The binder covers a patch of β-sheet on YigI, a bacterial medium/long-chain acyl-CoA thioesterase. Neighbouring strands and a loop present a surface on which acidic side chains and arginines lie among aliphatic and aromatic groups. The binder, a 68-residue miniprotein, meets it mainly with strands of its own. No experimental measurements enter this account, and all structures and effects on binding are computational predictions.

Target sequence: MGILNKNEVERIFSSAPFIADLGLELVSIEAGECRSRLVLANRHLQQDGFVHFGVQATVADHTAGAAGAAMARPGQIVLTSDFSLKLLRSAKGTHLECIATVLKAGSSLTVVESEVYCGTADNMRLVSKAAVTLAVVSPRDVPAKQA

Starting binder sequence: RDMQKLLKENKEKAAKLAGIDFADVKSIGFMPPEKLPDGRYRVFASYRNKKGKIEFRTFEVSEEELLQ

Here is the predicted structure of the unmutated complex.
């Protein structure tokens, strides 16, 4: 199955104000996979100088959403319906890289796994992993309100 | 001309220059390259191998080398 919405997802990846303010950038999007990066700054850190869990969660969720959206048919959207994040290592470094991989692209649900790495160019370690379920919504799945 | 775009368009050549066996690559991506004083680029790549693990490589390349 090829990428159906790649160009649209590339165009809108950073358009959400929260994502733009965070500084999350698209690295690549391919069939069933999206990669993103975040250059770390003080605003991303929790009180002990490690990357805030919420930053990791947002990165994992948004990258997974992009991966799922790129697999959807034109006019369909994806919405996160379930999200779980496992923190595996303390996160400290110069940047995050997230790789989201579509595990199953169904007609109603798409299942994605996000892997979040943190470190420097010399040493990147897996710091968190998310399981993400996306609801696939199309115009025909939403009841019409007009007569 | 965008060097990151050229890397994406020439993945197999880029992998070879990075010392990566492209036959072992299930997927590969490149961070925005850093332009060096000598005009070459420092490239950070991540790839998923056939065993499903993510591997990272840093290498240097010129536009000319990539497009040969």
């Amino acid at each position: 199955m090829g990428i159906l919405n790649k160009n649209e997802v590339e165009r809108i990846f950073s358009s959400a104000p929260f994502i733009a303010d965070l500084g999350l950038e698209l690295v690549s999007i391919e069939a069933g996979e999206c990669r993103s990066r975040l250059v770390l700054a003080n605003r991303h850190l929790q009180q002990d100088g490690f990357v805030h869990f919420g930053v990791q969660a947002t990165v994992a969720d948004h990258t997974a959403g992009a991966a799922g959206a790129a697999m959807a048919r034109p006019g369909q959207i994806v919405l996160t319906s379930d999200f779980s994040l496992k923190l595996l290592r303390s996160a400290k470094g110069t940047h995050l890289e997230c790789i989201a991989t579509v595990l199953k692209a169904g007609s109603s649900l798409t299942v994605v796994e996000s892997e979040v790495y943190c470190g420097t160019a010399d040493n990147m370690r897996l710091v968190s992993k998310a399981a993400v379920t996306l609801a696939v919504v199309s115009p025909r799945d939403v009841p019409a309100k007009q007569a | 001309r965008d060097m990151q775009k050229l890397l994406k368009e020439n993945k197999e050549k880029a992998a070879k220059l990075a010392g990566i066996d492209f036959a072992d690559v299930k997927s590969i991506g490149f961070m925005p390259p850093e332009k060096l004083p000598d005009g070459r680029y420092r490239v950070f790549a991540s790839y998923r191998n056939k065993k499903g693990k993510i591997e990272f490589r840093t290498f240097e390349v010129s536009e000319e080398e990539l497009l040969q």

In the starting complex, the binder's Ser27 and Ser46 both hydrogen-bond to the target's Arg35, while its Lys11 and Arg48 pair with target glutamates. Binder residues Met31 and Pro32 lie against the target's Arg37, and Phe44, Ile54 and Phe56 cover the area around the target's Tyr117 and Met124. Each candidate carries one substitution in the binder and is compared with the current lead, which is initially the starting design.

The first candidate, K11R, is predicted to be neutral. Lys11, in the binder's second helix, forms a salt bridge with the target's Glu30, whereas arginine keeps the charge but finds no steady partner. Since the bridge disappears at no evident cost, it probably contributes little, as is common for ion pairs exposed to water. Lysine stays.

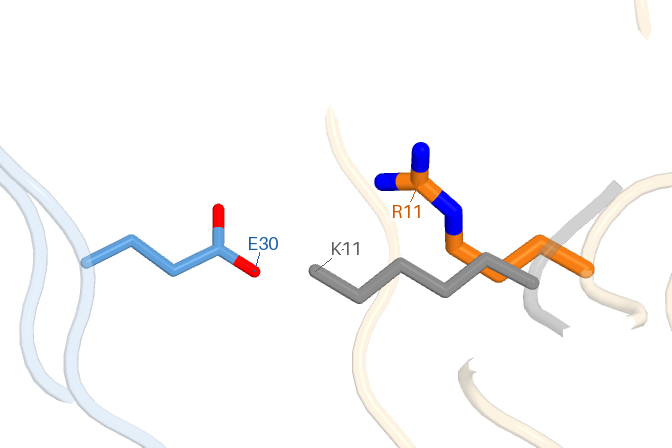
K11R beside the target's Glu30, with the old side chain in gray, the new one in orange and target residues in blue. In every panel, a dashed line is a polar contact in that particular model; the text goes by what most predictions agree on, which may be fewer bonds.

S27Q is expected to hurt. From the binder's first strand, Ser27 hydrogen-bonds to the target's Glu33 and Arg35, and with glutamine in its place the binder can no longer be positioned with confidence. Glutamine can also donate and accept hydrogen bonds, but its polar group sits farther from the backbone. The likely requirement is a short side chain where the two proteins come close together, and the serine is kept.

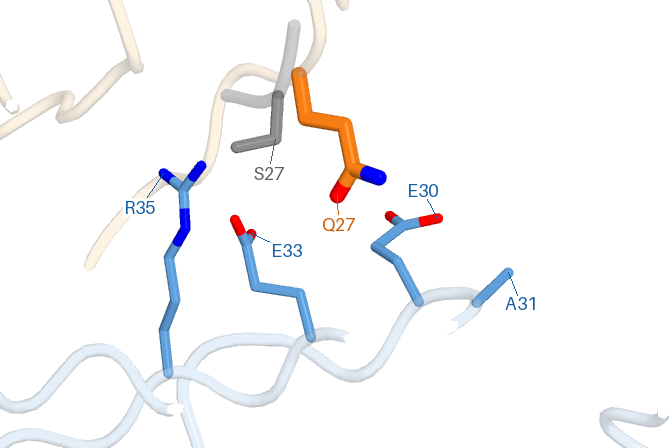
S27Q with the target's Glu30, Glu33 and Arg35.

On the third strand, F44L is predicted to be beneficial. Phenylalanine touches the target's Ala121 and Met124, while leucine keeps Ala121, gives up Met124 and reaches His95 and Asp122. Nearby, the binder's Phe56 gains contact with the target's Glu97, and the binder's Met31 exchanges His95 for Val27 and Glu97. A smaller side chain that is still nonpolar may let this part of the interface settle more comfortably. This candidate becomes the current lead.

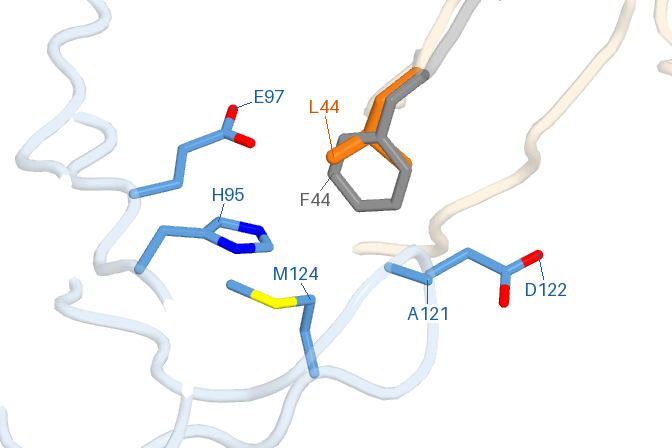
F44L among the target's His95, Glu97, Ala121, Asp122 and Met124.

F56I is predicted to be strongly deleterious. Phe56 projects from the fourth strand and spreads across the target's Glu97, Tyr117, Asp122 and Met124. The isoleucine variant has no reliable docked arrangement. Isoleucine is hydrophobic and well suited to a strand, but it is shorter and lacks a flat face, so it presumably cannot cover the same area. The lead keeps its phenylalanine.

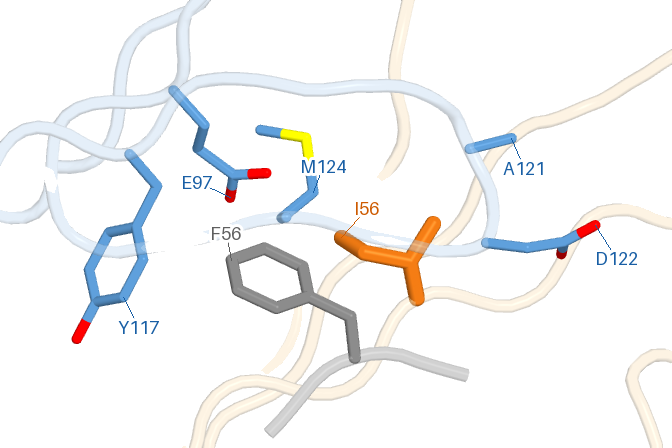
F56I with the target's Glu97, Tyr117, Asp122 and Met124.

Truncating a third-strand side chain, in R48A, is expected to hurt. In the current lead, Arg48 makes a salt bridge with the target's Glu115. Alanine has neither the charge nor the reach for this, and the placement of the binder becomes uncertain. The arginine may help to fix the binder on the sheet, although this substitution cannot separate loss of charge from loss of bulk. It is not adopted.

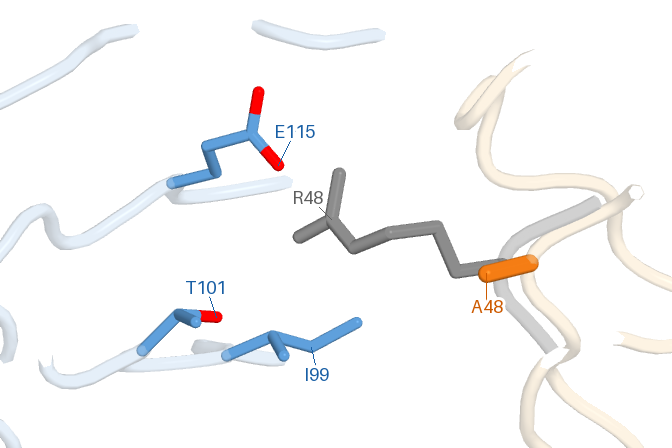
R48A near the target's Ile99, Thr101 and Glu115.

For L44E, the predicted effect is deleterious. Glutamate trades the leucine's contacts with the target's His95, Ala121 and Asp122 for a hydrogen bond to His95, and it brings a negative charge close to the target's Glu97. The binder's Phe56 also loses touch with Glu97 and Asp122, and its Thr58 no longer rests against Asp122. Repulsion and looser packing appear to outweigh the new hydrogen bond, so leucine remains.

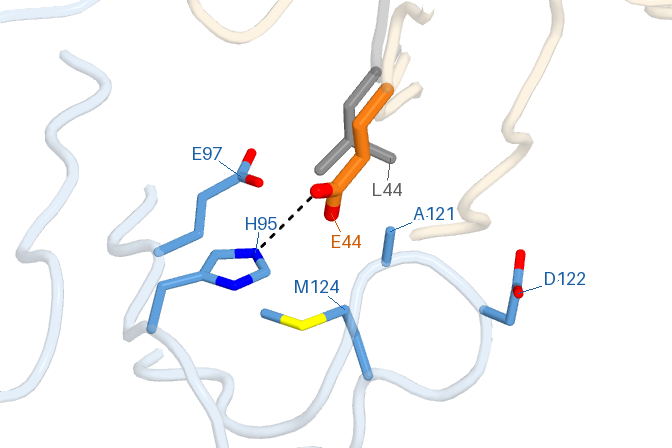
L44E among the target's His95, Glu97, Ala121, Asp122 and Met124.

The loop substitution F22Y is predicted to be neutral. Neither phenylalanine nor tyrosine makes lasting contact with the target from this position, so the added hydroxyl has no partner across the interface. The binder's Met31 slips away from the target's Val27, with no apparent consequence. The current lead is unchanged.

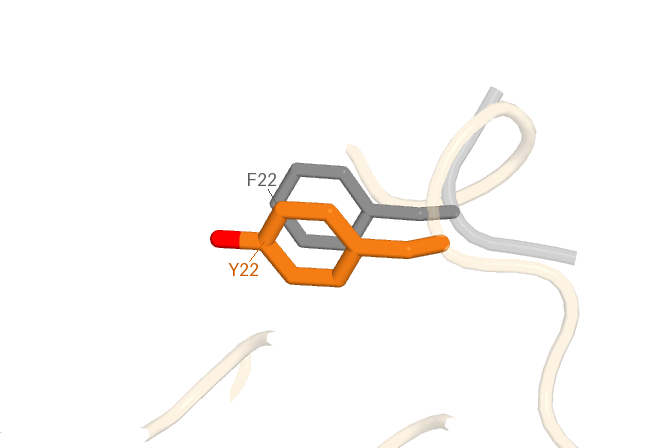
F22Y, with no target residue close enough to be drawn.

F56R is expected to hurt. Arginine preserves the phenylalanine's contacts with the target's Tyr117 and Met124 and forms a salt bridge with Glu97. However, it loses the target's Asp122, as does the binder's Leu44, and the backbone hydrogen bond from the binder's Thr58 to that aspartate also goes. A long side chain with a planar tip can apparently do part of the ring's job, but the ion pair does not seem to repay the weaker hold on the target's loop. Phe56 is retained.

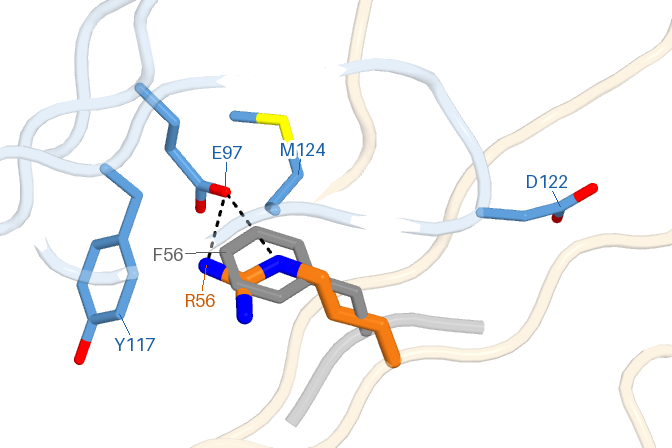
F56R with the target's Glu97, Tyr117, Asp122 and Met124.

With R48L, the prediction is deleterious. The salt bridge to the target's Glu115 is no longer possible and, as with alanine, the complex cannot be modelled with confidence. Leucine supplies nonpolar bulk, yet that is not enough. Together the two variants suggest that this position needs the charged, hydrogen-bonding end of the arginine and the length to deliver it. Arg48 stays.

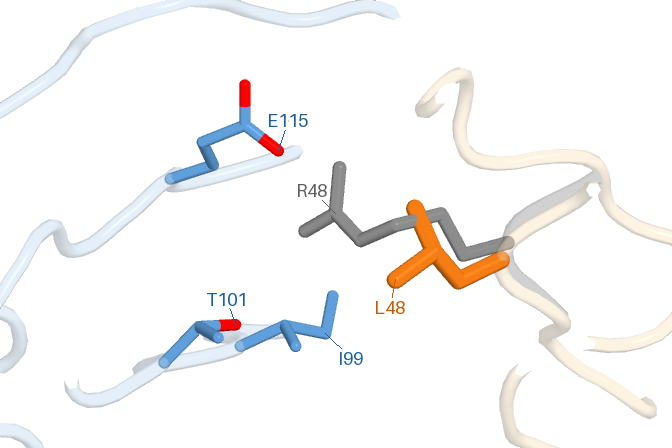
R48L near the target's Ile99, Thr101 and Glu115.

M31R is predicted to be neutral. Methionine, in the loop after the binder's first strand, leans on the target's Val27, Arg37 and Glu97. Arginine gains a hydrogen bond to the target's His95 and a salt bridge with Glu97, but it remains against Arg37, bringing like charges together. The binder's Ser46 also loses its hydrogen bond to Glu97. Gains and losses plausibly cancel, and the substitution is not carried forward.

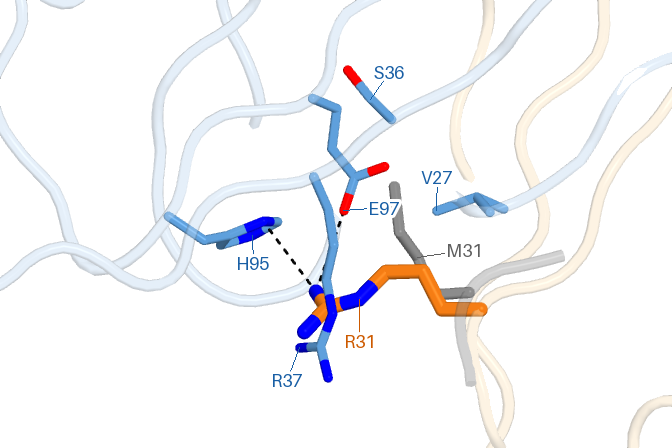
M31R with the target's Val27, Arg37, His95 and Glu97.

On the fourth strand, T58R is expected to make little difference. Thr58 rests against the target's Asp122 and holds it with hydrogen bonds, including through the backbone. Arginine replaces these with a salt bridge to the same aspartate and touches the target's Ala121. Meanwhile, the binder's Leu44 loses Asp122, its Phe56 loses Glu97, and its Met31 shifts from Val27 to His95. One way of engaging the aspartate seems about as good as the other, and threonine is kept.

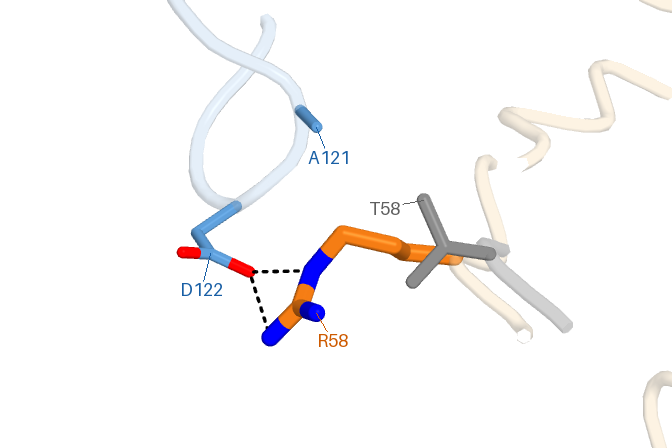
T58R beside the target's Ala121 and Asp122.

K8H, in the first helix, is predicted to be strongly beneficial. Lys8 forms a salt bridge with the target's Glu10 but also lies close to the positive charge of the target's Lys6. Histidine leaves both and settles against the target's Val27 and Ser28, while the binder's Phe56 loses contact with Glu97. The gain probably comes from exchanging a flexible charge in mixed electrostatic surroundings for a compact, largely uncharged ring that fits against the strand. The candidate takes over as the current lead, carrying K8H+F44L.

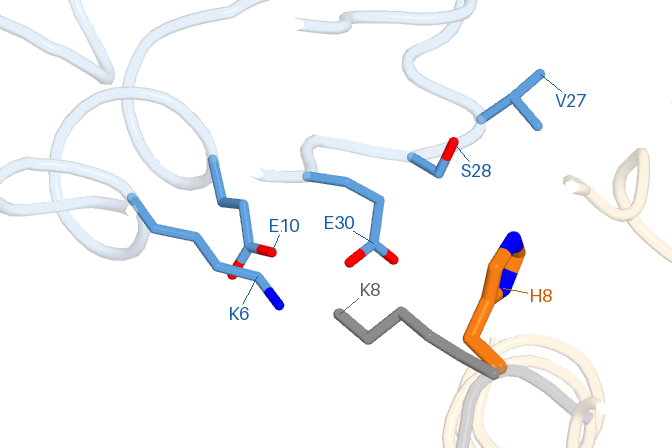
K8H with the target's Lys6, Glu10, Val27 and Ser28.

P32A is expected to hurt. The proline, in the loop that follows the first strand, lies against the target's Arg37, whereas alanine only grazes Arg37 and Glu25. Proline provides a small nonpolar surface and also restricts the backbone, so the substitution may both remove contact and loosen the loop. The lead keeps Pro32.

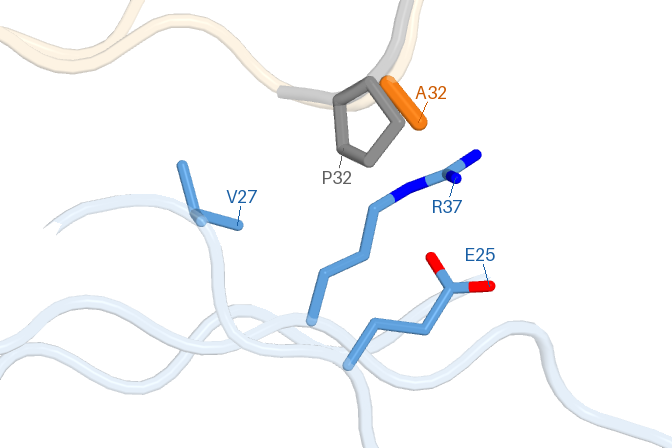
P32A near the target's Glu25, Val27 and Arg37.

At the adjacent position, M31A is expected to help greatly. Alanine gives up the methionine's contacts with the target's Val27 and Glu97 and keeps only Arg37, and the binder's Leu44 loses the target's Ala121. New hydrogen bonds appear elsewhere: the binder's Gln4 and His8 reach the backbone of the target's Leu26 and Val27, respectively, and Ser27 adds a backbone hydrogen bond with the target's Arg35. A reasonable inference is that a long side chain here, whether methionine or arginine, holds the surfaces slightly apart, and that alanine lets them close. The current lead now carries K8H+M31A+F44L.

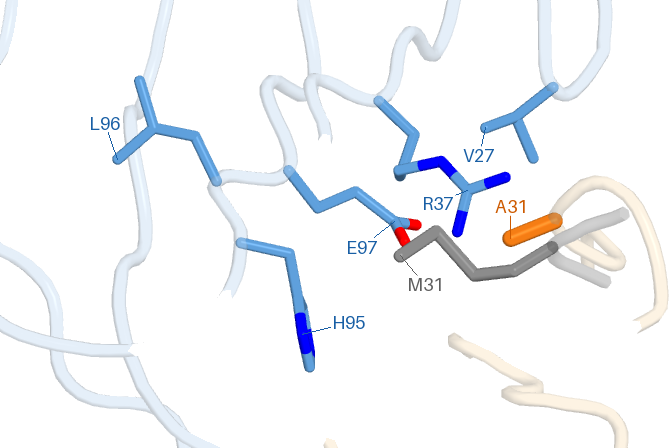
M31A with the target's Val27, Arg37, His95 and Glu97.

P32M is predicted to be deleterious. In the current lead, proline contacts the target's Glu25 and Arg37 and makes a backbone hydrogen bond with the latter. Methionine retains only the packing against Arg37. The binder's Ala31 moves from Arg37 to Val27, His8 loses its hydrogen bond to the target's Val27, and Ser27 loses its backbone bond with the target's Arg35. Since both a smaller and a larger replacement fare worse, the proline's shape and rigidity probably matter more than its size. It stays in place.

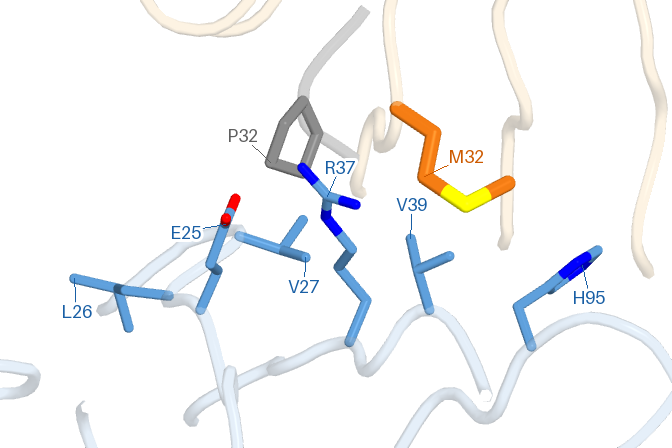
P32M with the target's Glu25, Val27, Arg37 and His95.

F56L is expected to hurt severely. The ring's contacts with the target's Glu97, Tyr117, Asp122 and Met124 give way to a complex with no well-defined arrangement. Leucine branches farther from the backbone than isoleucine and fares similarly, so the branch point is unlikely to be the problem. Reach and a flat surface, which arginine partly supplies, better explain the pattern. Phenylalanine is retained.

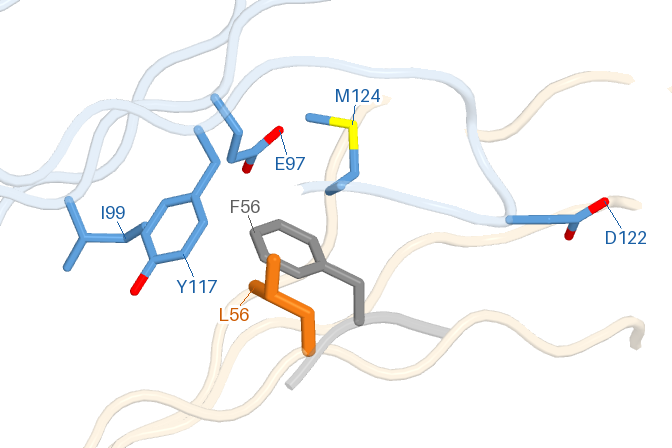
F56L with the target's Glu97, Tyr117, Asp122 and Met124.

For G29A, on the first strand, the predicted effect is neutral. Glycine only brushes the target's Val27, Ser28 and Arg35, whereas the added methyl group sits against Arg35. In exchange, the binder's His8 loses its hydrogen bond to Val27 and its contact with Ser28, and the binder's Ser27 loses its hydrogen bond to the target's Glu33. The extra packing seems to be offset by a small displacement of its neighbours, and glycine is kept.

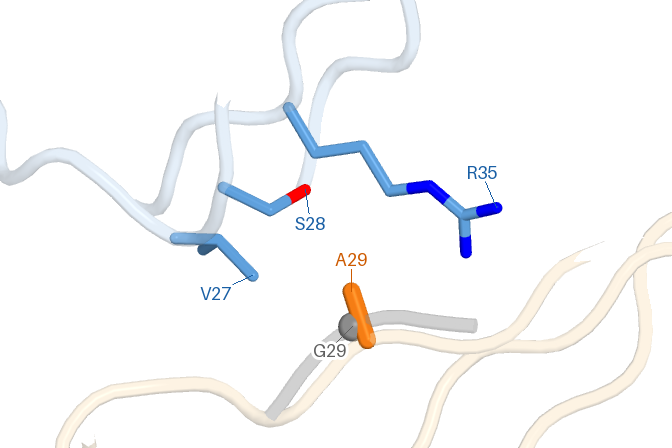
G29A with the target's Val27, Ser28 and Arg35.

The best design overall is K8H+M31A+F44L. It is predicted to bind far better than the starting design, and its interface is modelled with confidence.

Final binder sequence: RDMQKLLHENKEKAAKLAGIDFADVKSIGFAPPEKLPDGRYRVLASYRNKKGKIEFRTFEVSEEELLQ

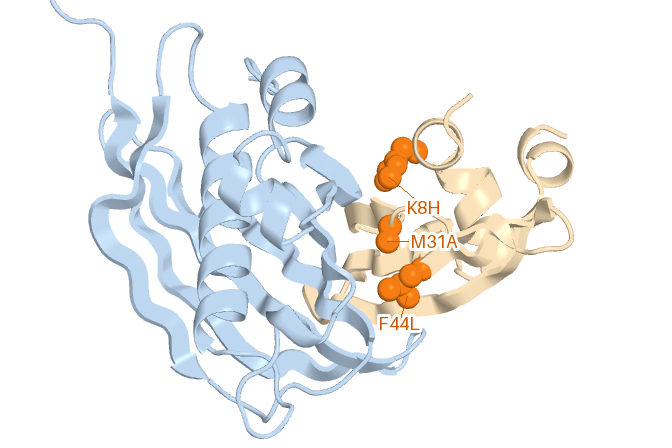
The whole final complex, with the target in pale blue, the binder in pale orange and the side chains that differ from the start as orange spheres.

Against this surface, the predictions favor a binder that lies close to the sheet and holds it through a few well-matched side chains. Binder position 56 calls for an aromatic ring across the target's Tyr117 and Met124, and position 48 for an arginine that reaches the target's Glu115 and Thr101. A short polar residue suits position 27, facing the target's Glu33 and Arg35. Beside the target's Arg37, the preferred pair is alanine at position 31 and proline at 32. Histidine at position 8 fits against the target's Val27 and Ser28, and leucine at 44 suits the approach to the target's Asp122. The binder's Gln4, Ser46 and Ile54 also make contacts but are untested, while positions 11, 22, 29 and 58 tolerate the alternatives tried.

The predictions disfavor replacing the ring at position 56 or the proline at 32, putting nonpolar residues at 48, placing an acid at 44 near the target's Glu97, and using long side chains at 27 or 31. None of the new salt bridges tried improves predicted binding, and the gains all come from smaller side chains that appear to fit the surface more closely.